Antibody Fv design against a Thermoproteus sterol carrier protein

The target, a sterol carrier protein from Thermoproteus or possibly one domain of it: MPSNSSAFRPTQDWLAEVCRSISAEKAPPELSIVATEVPWEPSGHITLYFRFENGRCIEAKLLQGKIISRYTLSARYEDLLRIMEGRLSPFAAVPLGKLKIEKGTLGELADYMPLALEIVEAARDSAKNFS

The starting Fv, with residues numbered sequentially along each chain: VH: EVQLVESGGGLVQPGGSLRLSCAASGFIFGQFEIHWVRQSPGKGLEWVARITVLINKKRYADSVKGRFTISADTSKNTAYLQMNSLRAEDTAIYYCSRTSFEIVIILAYWGQGTLVTVSS VL: DIQMTQSPILLSASVGDRVTITCRASQDIGYELAWYQQRTNGSPRLLIYSASNLASGVPSRFSGSRSGTDFTLTISSLQPEDEADYYCQQYDYYPYTFGAGTKVEIK

Predicted starting complex, target first:
């Protein structure tokens, strides 16, 4: 798998910057994005947890382990990095099986695709600032 | 079939303006990035700008920042490049390009190009 | 900006020859490199992405490889329709810069 992701590892500071950058018309109250097969995490899991009010991210936490909220997505760590770096489209990731819906329905989450792209756009820019 | 058709090129004096259009068909317009890339004898291929269509997020090369504006109208399946304060070095064939479905950044589809000549 | 240094500028070869074109990045870009073909009066056409993956519809005589910051496009048996300009492009970070190009001529 060709990817130049070795210089990037999610941090709380990075996630806070991502959160400050998000502005979407629609967002769920909470969203969890679980990364699996995380090579530097003893449990093998981390969770990017987001809380939103009025389309704005008001809190984002990098959590150890698999933390389930009302809307929960999961991906292997390598695939999540590719998504956050803008190298794998969220539109393609679900049908390719690289981003799974753990909790919520596809219909509910389709309304939040603009939010997903806002998260990715913010993450792309923030990753270059922190790596 | 994916198609991208550029239009709006022409001859313009330095300091003038042009708006290029990129009419798109054969795909769901909002799912992709649209890029503008220009080609000139002096500088070869040069990336100019991109837009993430669904969320209207934009990036520009430093050489055009502040002078060019990329935009998109999803109701018309059309992207635009508004070029202001044109200079002789902006003379080029301008291509629009759509990214691939899986790997967002690569430029998988290209239009035929439209020529912009900036000359007195 | 990430500079892409492409060589040779001009390559002249016969039908059936093995042709190689190189592109060097000024910094580590991983595998985030594409190759494009542009025939006379044509638009760029994607040949290779991620350094080595063939784009859809591209003949198998084209291949790409990476060694560190050096990237190679190979045409295993040059065909008349391969007469074109070839460009590399990095897409690791904007601005997504291109090499200056290699013109491939048929003798």
């Amino acid at each position: 798998m060709p990817s130049n992701s070795s210089a990037f590892r999610p941090t709380q500071d990075w996630l806070a910057e991502v959160c400050r950058s998000i502005s979407a018309e629609k967002a769920p109250p909470e969203l969890s994005i679980v990364a699996t097969e995380v090579p530097w995490e003893p449990s093998g899991h981390i969770t990017l947890y987001f809380r939103f009010e009025n389309g704005r991210c008001i809190e984002a936490k990098l959590l150890q382990g698999k933390i389930i909220s009302r809307y929960t997505l999961s991906a292997r760590y390598e695939d999540l990095l590719r998504i956050m770096e803008g190298r794998l489209s969220p539109f393609a990731a679900v049908p390719l099986g690289k981003l799974k819906i753990e909790k919520g329905t596809l219909g509910e989450l389709a309304d939040y695709m603009p939010l997903a792209l806002e998260i990715v756009e913010a993450a792309r820019d923030s990753a270059k600032n922190f790596s | 079939e994916v198609q991208l058709v550029e239009s709006g090129g022409g001859l313009v004096q330095p300091g003038g303006s042009l708006r290029l259009s990129c009419a798109a068909s054969g795909f769901i317009f909002g799912q992709f990035e649209i890029h503008w890339v220009r080609q000139s004898p002096g500088k070869g291929l040069e990336w100019v700008a991109r837009i993430t269509v669904l969320i209207n997020k934009k990036r520009y090369a430093d050489s055009v920042k502040g002078r060019f504006t990329i935009s998109a109208d999803t109701s018309k399946n059309t992207a635009y490049l508004q070029m202001n304060s044109l200079r002789a070095e902006d003379t080029a064939i301008y291509y629009c390009s759509r990214t691939s479905f899986e790997i967002v950044i690569i430029l998988a589809y290209w239009g035929q190009g439209t020529l912009v000549t900036v000359s007195s | 900006d990430i500079q892409m240094t492409q060589s040779p500028i001009l390559l002249s070869a016969s039908v059936g020859d093995r042709v190689t074109i190189t592109c060097r990045a000024s910094q580590d870009i991983g595998y985030e490199l594409a190759w494009y073909q542009q025939r006379t009066n044509g638009s760029p056409r994607l040949l290779i992405y991620s350094a080595s993956n063939l784009a859809s519809g591209v003949p198998s005589r084209f291949s790409g490889s990476r060694s560190g910051t050096d990237f190679t496009l190979t045409i295993s048996s040059l065909q008349p329709e391969d007469e074109a300009d070839y460009y590399c492009q990095q897409y690791d970070y904007y601005p997504y810069t291109f090499g200056a190009g290699t013109k491939v001529e048929i003798k």

All structures and effects described here came from computational prediction, and none was measured.

Variant 1. With light-chain Y93D, in CDR-L3, the design ranked about level with the starting sequence. Tyr93 had packed against target Lys128, whereas the shorter aspartate only grazed it and formed no salt bridge, despite the complementary charge. Light-chain Asp92 also lost its salt bridge to target Arg87. On the other hand, heavy-chain Ile103 and Val104 settled against target Arg87 and Gly86, respectively, and light-chain Tyr96 gained a hydrogen bond to target Arg124. These gains and losses may have offset one another. The starting sequence remained the parent.

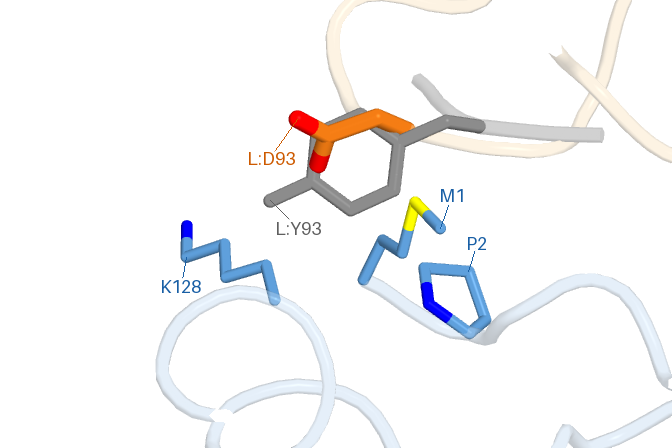
Light-chain Y93D is shown with target Met1, Pro2 and Lys128, with the old side chain in gray, the new one in orange and the target residues in blue. Here and below, any dashes link polar atoms that lie close in one sampled model; only those that persist from model to model count as bonds in the text.

Variant 2. Heavy-chain I55M, in CDR-H2, was combined with light-chain Y31R, in CDR-L1, and predicted affinity fell sharply. Ile55 had rested on a helical surface of the target formed by Pro114, Leu117, Glu118 and Glu121, while Tyr31 had made no consistent contact. The variant could not be placed on the target with confidence, so there were no new contacts to interpret. Replacing a compact, β-branched side chain with a longer, flexible one may have spoiled the fit, although the added arginine could also have been responsible. Both substitutions were dropped.

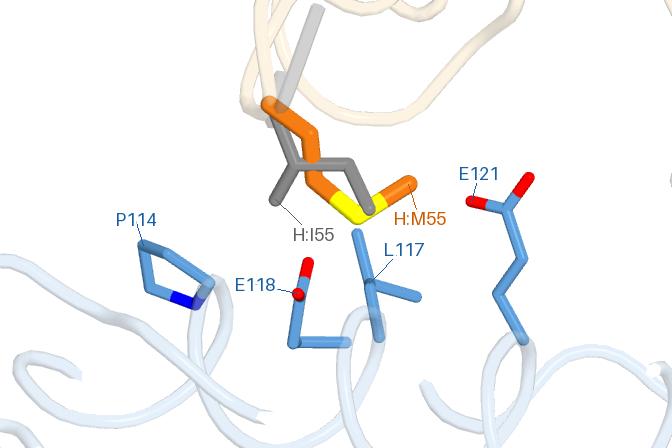
Heavy-chain I55M is shown beside target Pro114, Leu117, Glu118 and Glu121.

Variant 3. The CDR-H3 substitution heavy-chain V104P was computed to be favorable. Valine had contacted only Ser89 of the target, but proline lay along the whole loop segment of Gly86, Arg87, Leu88 and Ser89. Its ring restricts the backbone, and probably held CDR-H3 in a shape that complemented this loop. Elsewhere, heavy-chain Ile103 packed against target Arg87, heavy-chain Arg59 added a salt bridge to target Glu121, and light-chain Tyr96 hydrogen-bonded to target Arg124. This variant became the parent sequence.

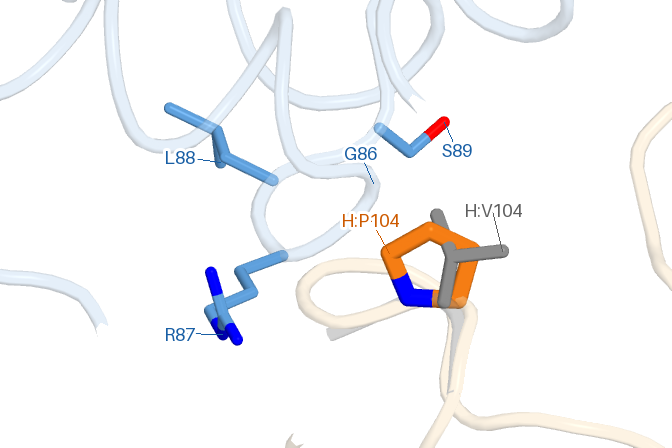
Heavy-chain V104P is shown with the target loop from Gly86 to Ser89.

Variant 4. A variant pairing heavy-chain I103W, in CDR-H3, with light-chain D28L, in CDR-L1, ranked lower than the parent sequence. Ile103 had packed against target Arg87, and the much larger indole lay against target Arg82 instead. Asp28 had only brushed target Asn4, and leucine found no stable partner. New contacts from light-chain Tyr31 to target Pro2 and from light-chain Tyr94 to target Arg124 evidently did not compensate. The tryptophan may have been too bulky for the position beside Arg87, but its effect could not be separated from that of the leucine. Neither was kept.

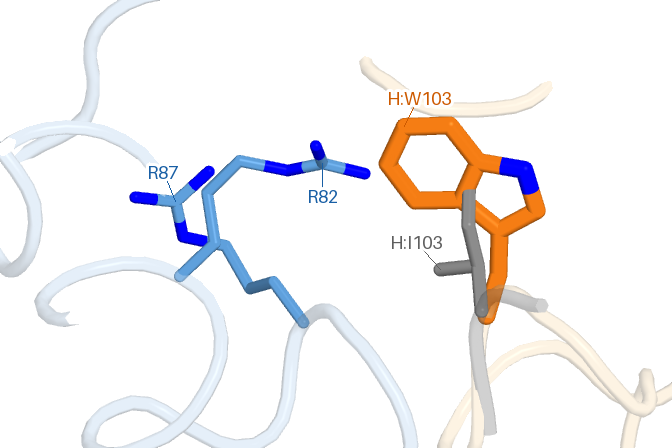
Heavy-chain I103W is shown with target Arg82 and Arg87.

Variant 5. Predicted affinity rose with heavy-chain N56S and I105L, in CDR-H2 and CDR-H3, respectively. Neither asparagine nor serine at position 56 engaged the target consistently. Ile105 had touched target Gly86, and leucine, which branches farther from the backbone, kept that contact while also reaching Arg124. Light-chain Asp92 exchanged its salt bridge with target Arg87 for one with Lys128, to which it also made a backbone hydrogen bond, and heavy-chain Pro104 lost contact with Arg87. The leucine offered the more visible explanation, though an indirect effect of the serine on its loop remained possible. Both entered the parent sequence.

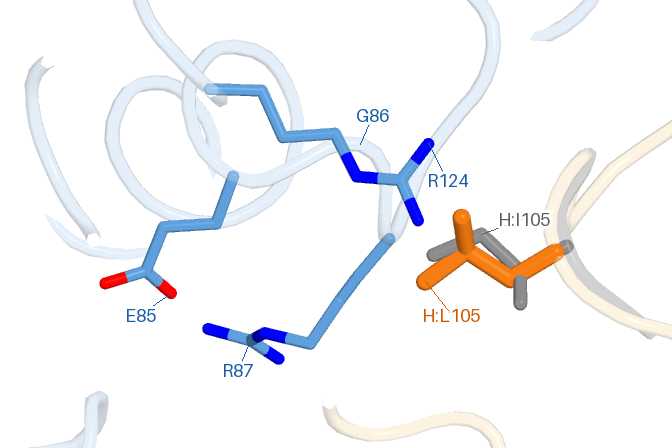
Heavy-chain I105L is shown among target Glu85, Gly86, Arg87 and Arg124.

Variant 6. Heavy-chain T52I, in CDR-H2, together with light-chain D92H, in CDR-L3, ranked higher than the parent sequence. Thr52 had hydrogen-bonded to target Glu121, and isoleucine packed against that residue instead. Asp92 had held target Lys128 through a salt bridge and a backbone hydrogen bond, whereas histidine made only marginal contact. Since polar interactions were given up at both sites, the contacts did not readily explain the gain. Such bonds can be worth little when exposed to water, and extra nonpolar packing may have counted for more. The pair was carried forward.

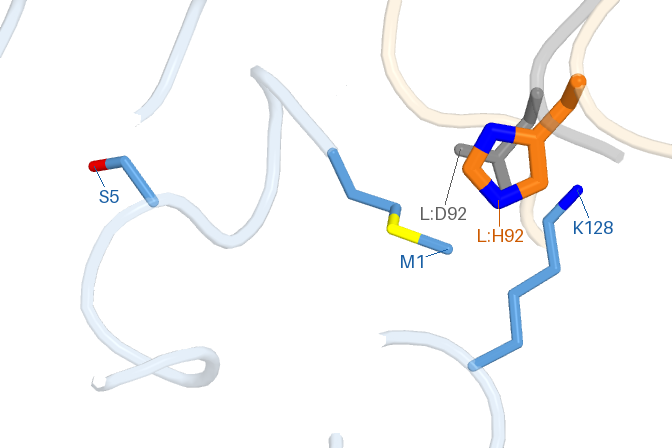
Light-chain D92H is shown with target Met1, Ser5 and Lys128.

Variant 7. Heavy-chain R50F, in CDR-H2, was computed to be strongly unfavorable. Arg50 had formed a salt bridge with target Glu121, albeit close to the like charge of Arg124, and phenylalanine made no lasting contact. The surrounding charges rearranged as well. Heavy-chain Arg59 lost its bridge to Glu121, heavy-chain Lys57 switched from target Glu118 to Glu121, and heavy-chain Glu33 now lay near the negative charge of Glu121. In CDR-H3, Glu102 came off target Leu88. Arg50 therefore appeared to organize the charge network around Glu121, something an aromatic ring could not do, and it was retained.

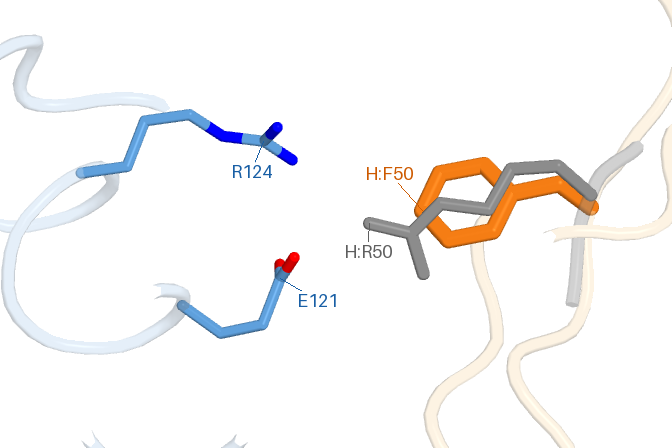
Heavy-chain R50F is shown with target Glu121 and Arg124.

Variant 8. On introducing heavy-chain I55Y alone, predicted affinity fell steeply. In the parent sequence Ile55 packed against target Pro114, Leu117 and Glu118, but with tyrosine no reliable binding mode emerged. This showed that a change at position 55 was enough by itself to disrupt the modelled complex. The likely reason was that a large aromatic ring could not fit where isoleucine sat close against the helix. The parent sequence was unchanged.

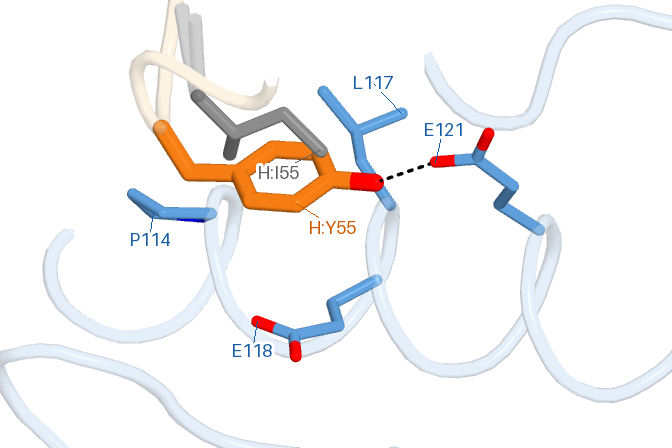
Heavy-chain I55Y is shown next to target Pro114, Leu117, Glu118 and Glu121.

Variant 9. The heavy-chain pair I55H and L105K ranked far worse than the parent sequence. Histidine kept the contacts of Ile55 with target Leu117 and Glu118 but lost Pro114. Lysine still touched target Gly86 and donated a hydrogen bond to the backbone of Glu85, but gave up the packing of Leu105 against Arg124, whose positive charge it shared. Heavy-chain Ile52 and Glu102 lost contact with target Glu121 and Leu88, respectively, while heavy-chain Lys57 gained a salt bridge to Glu121. The result was consistent with a need for compact aliphatic packing at position 55, though the lysine may have contributed. Both were discarded.

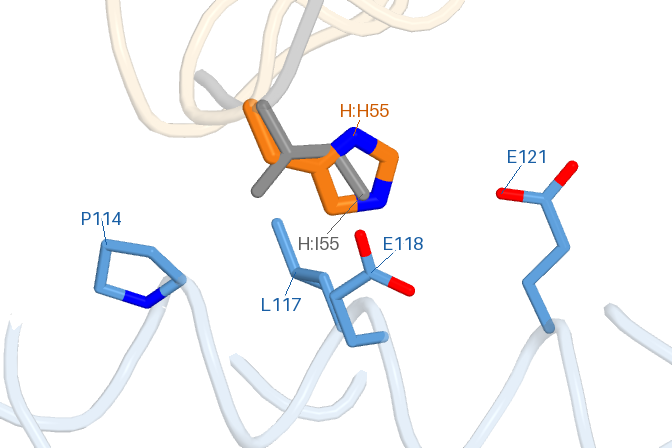
Heavy-chain I55H is shown with target Pro114, Leu117, Glu118 and Glu121.

Variant 10. Heavy-chain P104V, which restored the starting residue, was computed to be unfavorable. Valine kept the contacts with target Gly86 and Ser89 but not the one proline had made with Leu88, and nearby heavy-chain Glu102 no longer packed against target Leu96. Proline had now been preferred to valine in two sequence backgrounds, supporting the idea that it shaped CDR-H3 to the target loop. It stayed in the parent sequence.

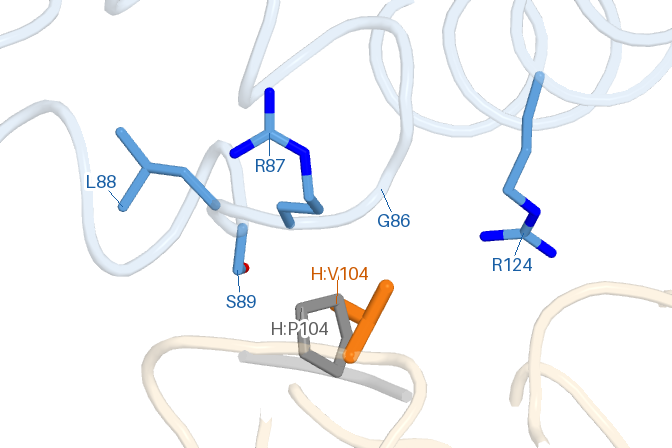
Heavy-chain P104V is shown with target Gly86, Arg87, Leu88, Ser89 and Arg124.

Variant 11. With heavy-chain R59N, in CDR-H2, and light-chain D28A, the design ranked lower. Arg59 had formed salt bridges with target Glu121 and Asp125, which lie a helical turn apart, and the short, neutral asparagine engaged neither. Light-chain position 28 had no persistent contact before or after. The lost salt bridges were the more plausible cause, although the substitutions were not tested separately. Neither was adopted.

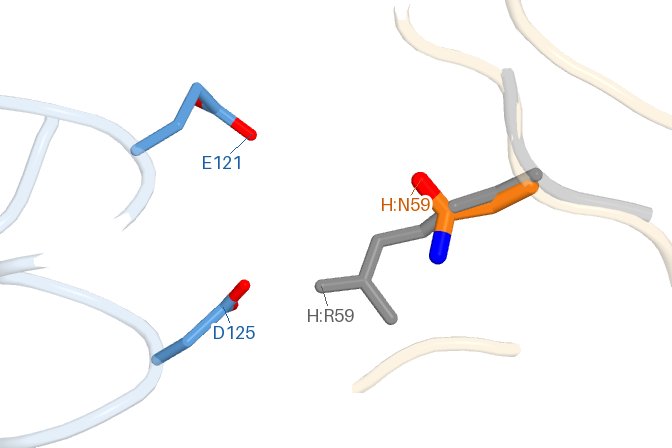
Heavy-chain R59N is shown opposite target Glu121 and Asp125.

Variant 12. Predicted affinity fell with heavy-chain E102D and L105V, both in CDR-H3. Glu102 had made a main-chain hydrogen bond with target Ser89 and packed against Leu88 and Leu96. Aspartate preserved the hydrogen bond and the charge but, being a methylene shorter, reached neither leucine. Val105 contacted target Gly86 and Arg124 just as Leu105 had. This suggested that side-chain length mattered at position 102, without excluding a cost from the smaller valine. The parent sequence stood.

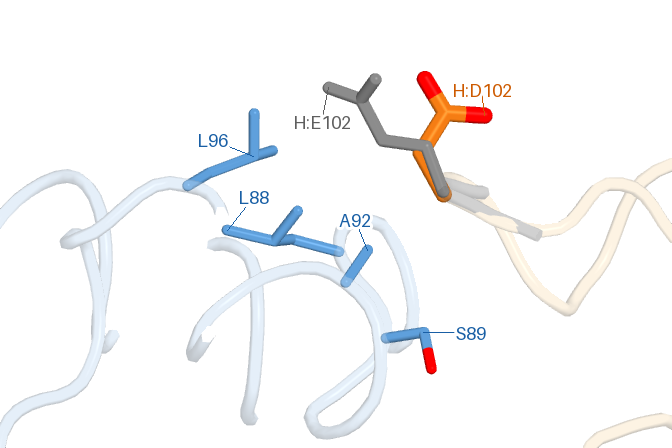
Heavy-chain E102D is shown with target Leu88, Ser89, Ala92 and Leu96.

Variant 13. Combining heavy-chain K57E, in CDR-H2, with light-chain Y93Q was computed to be highly unfavorable. Lys57 had formed a salt bridge with target Glu118 and lain against Glu121, while Tyr93 had packed on target Lys128. The prediction gave no dependable arrangement for the variant complex. Charge reversal facing an acidic helix was the likelier culprit, particularly as replacing Tyr93 had been tolerated in variant 1, albeit with a different residue and background. Both substitutions were left behind.

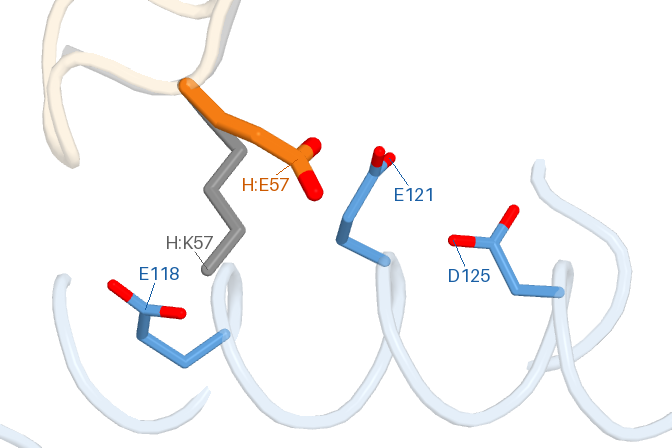
Heavy-chain K57E is shown near target Glu118, Glu121 and Asp125, with the variant superimposed on the pose of the parent sequence.

Variant 14. Heavy-chain L105T left predicted affinity essentially unchanged. Threonine lost the packing of leucine against target Arg124, but remained on Gly86 and added a hydrogen bond to its backbone. Light-chain Tyr94 also picked up a hydrogen bond to Arg124. The new polar contacts apparently balanced the lost packing, so this position did not strictly require a hydrophobic residue. Leucine remained in the parent sequence.

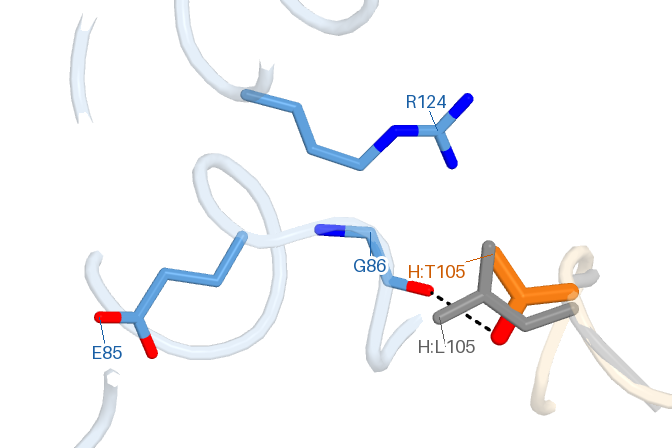
Heavy-chain L105T is shown beside target Glu85, Gly86 and Arg124.

Variant 15. The CDR-H1 substitution heavy-chain E33Q ranked higher than the parent sequence. Glu33 had formed a salt bridge with target Arg124 in the starting design, but by this stage it scarcely touched that residue, and glutamine made no regular contact. Light-chain Glu32 now formed a salt bridge with Arg124, while heavy-chain Glu102 lost its packing on target Leu96. Glu33 had lain near target Glu121 in the starting design and in variant 7, so neutralizing it may have relieved repulsion at little cost. This variant became the parent sequence.

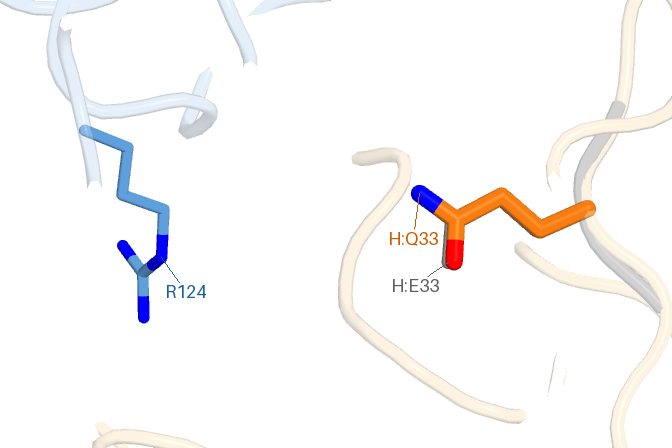
Heavy-chain E33Q is shown with target Arg124.

Variant 16. Heavy-chain I52R and L105T together ranked far worse than the parent sequence. Arginine kept the packing of Ile52 against target Glu121, added a salt bridge to it and reached Leu117. Threonine again traded contact with target Arg124 for a hydrogen bond to the Gly86 backbone. However, heavy-chain Leu54 came away from target Phe91, and heavy-chain Glu102 lost target Leu88 and a salt bridge to Arg82, although it regained Leu96 and light-chain Glu32 packed on target Arg87. Because L105T alone had been neutral in the previous background, suspicion fell on the arginine, which may have crowded a site already served by heavy-chain Arg50, Lys57 and Arg59. Neither substitution was kept.

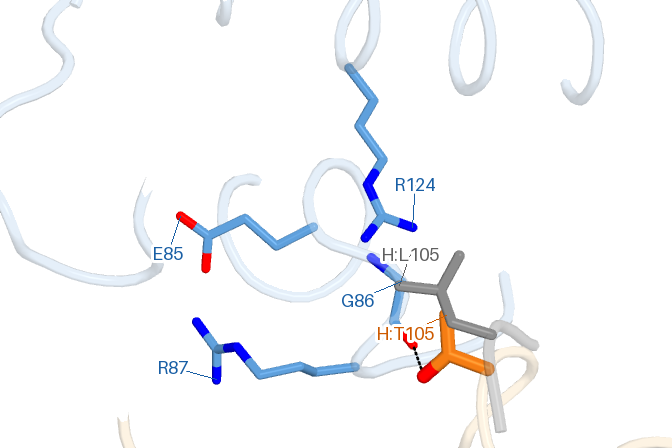
Heavy-chain L105T is shown with target Glu85, Gly86, Arg87 and Arg124.

The best design overall was variant 15, which carried heavy-chain E33Q, T52I, N56S, V104P and I105L and light-chain D92H. It ranked far higher than the starting design, and its interface was predicted with confidence.

Its sequence: VH: EVQLVESGGGLVQPGGSLRLSCAASGFIFGQFQIHWVRQSPGKGLEWVARIIVLISKKRYADSVKGRFTISADTSKNTAYLQMNSLRAEDTAIYYCSRTSFEIPLILAYWGQGTLVTVSS VL: DIQMTQSPILLSASVGDRVTITCRASQDIGYELAWYQQRTNGSPRLLIYSASNLASGVPSRFSGSRSGTDFTLTISSLQPEDEADYYCQQYHYYPYTFGAGTKVEIK

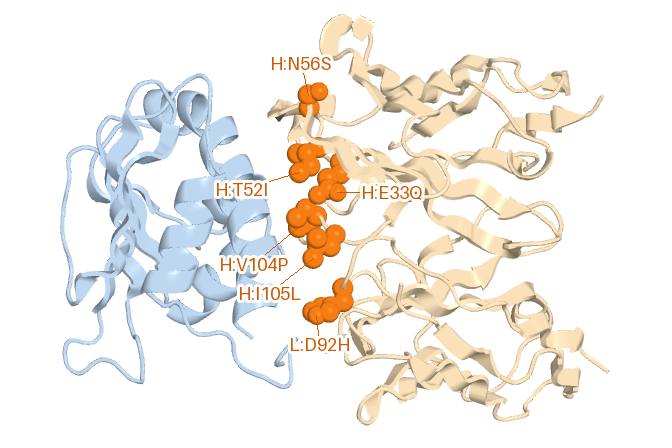
The whole final complex is shown with the target in pale blue, the Fv in pale orange and the side chains that differ from the starting design as orange spheres.

Taken together, the predictions favored a binder whose heavy chain matched both the charge and the shape of this target. The acidic helical face of Glu118, Glu121 and Asp125 was best met by long basic side chains at heavy-chain positions 50, 57 and 59, with a neutral residue at 33 and isoleucine at 52. The neighboring nonpolar surface of Phe91, Ala92, Met113, Pro114 and Leu117 was covered by heavy-chain Leu54, Ile55 and Phe101, of which only Ile55 was varied, and no replacement tried there ranked well. Against the target loop from Gly86 to Ser89, the preferred heavy-chain residues were Glu102 for its reach, Ile103, a rigid Pro104, and leucine or threonine at 105. The light chain contacted target Arg124 and Lys128 through Glu32, Tyr91, His92 and Tyr93, and appeared more tolerant, at least at positions 92 and 93.

The predictions argued against removing or reversing the heavy-chain positive charges facing the acidic helix, and against placing an aromatic residue at heavy-chain position 55. On the less direct evidence of paired substitutions, they also disfavored arginine at heavy-chain 52, a shorter side chain at 102 and a bulky one at 103.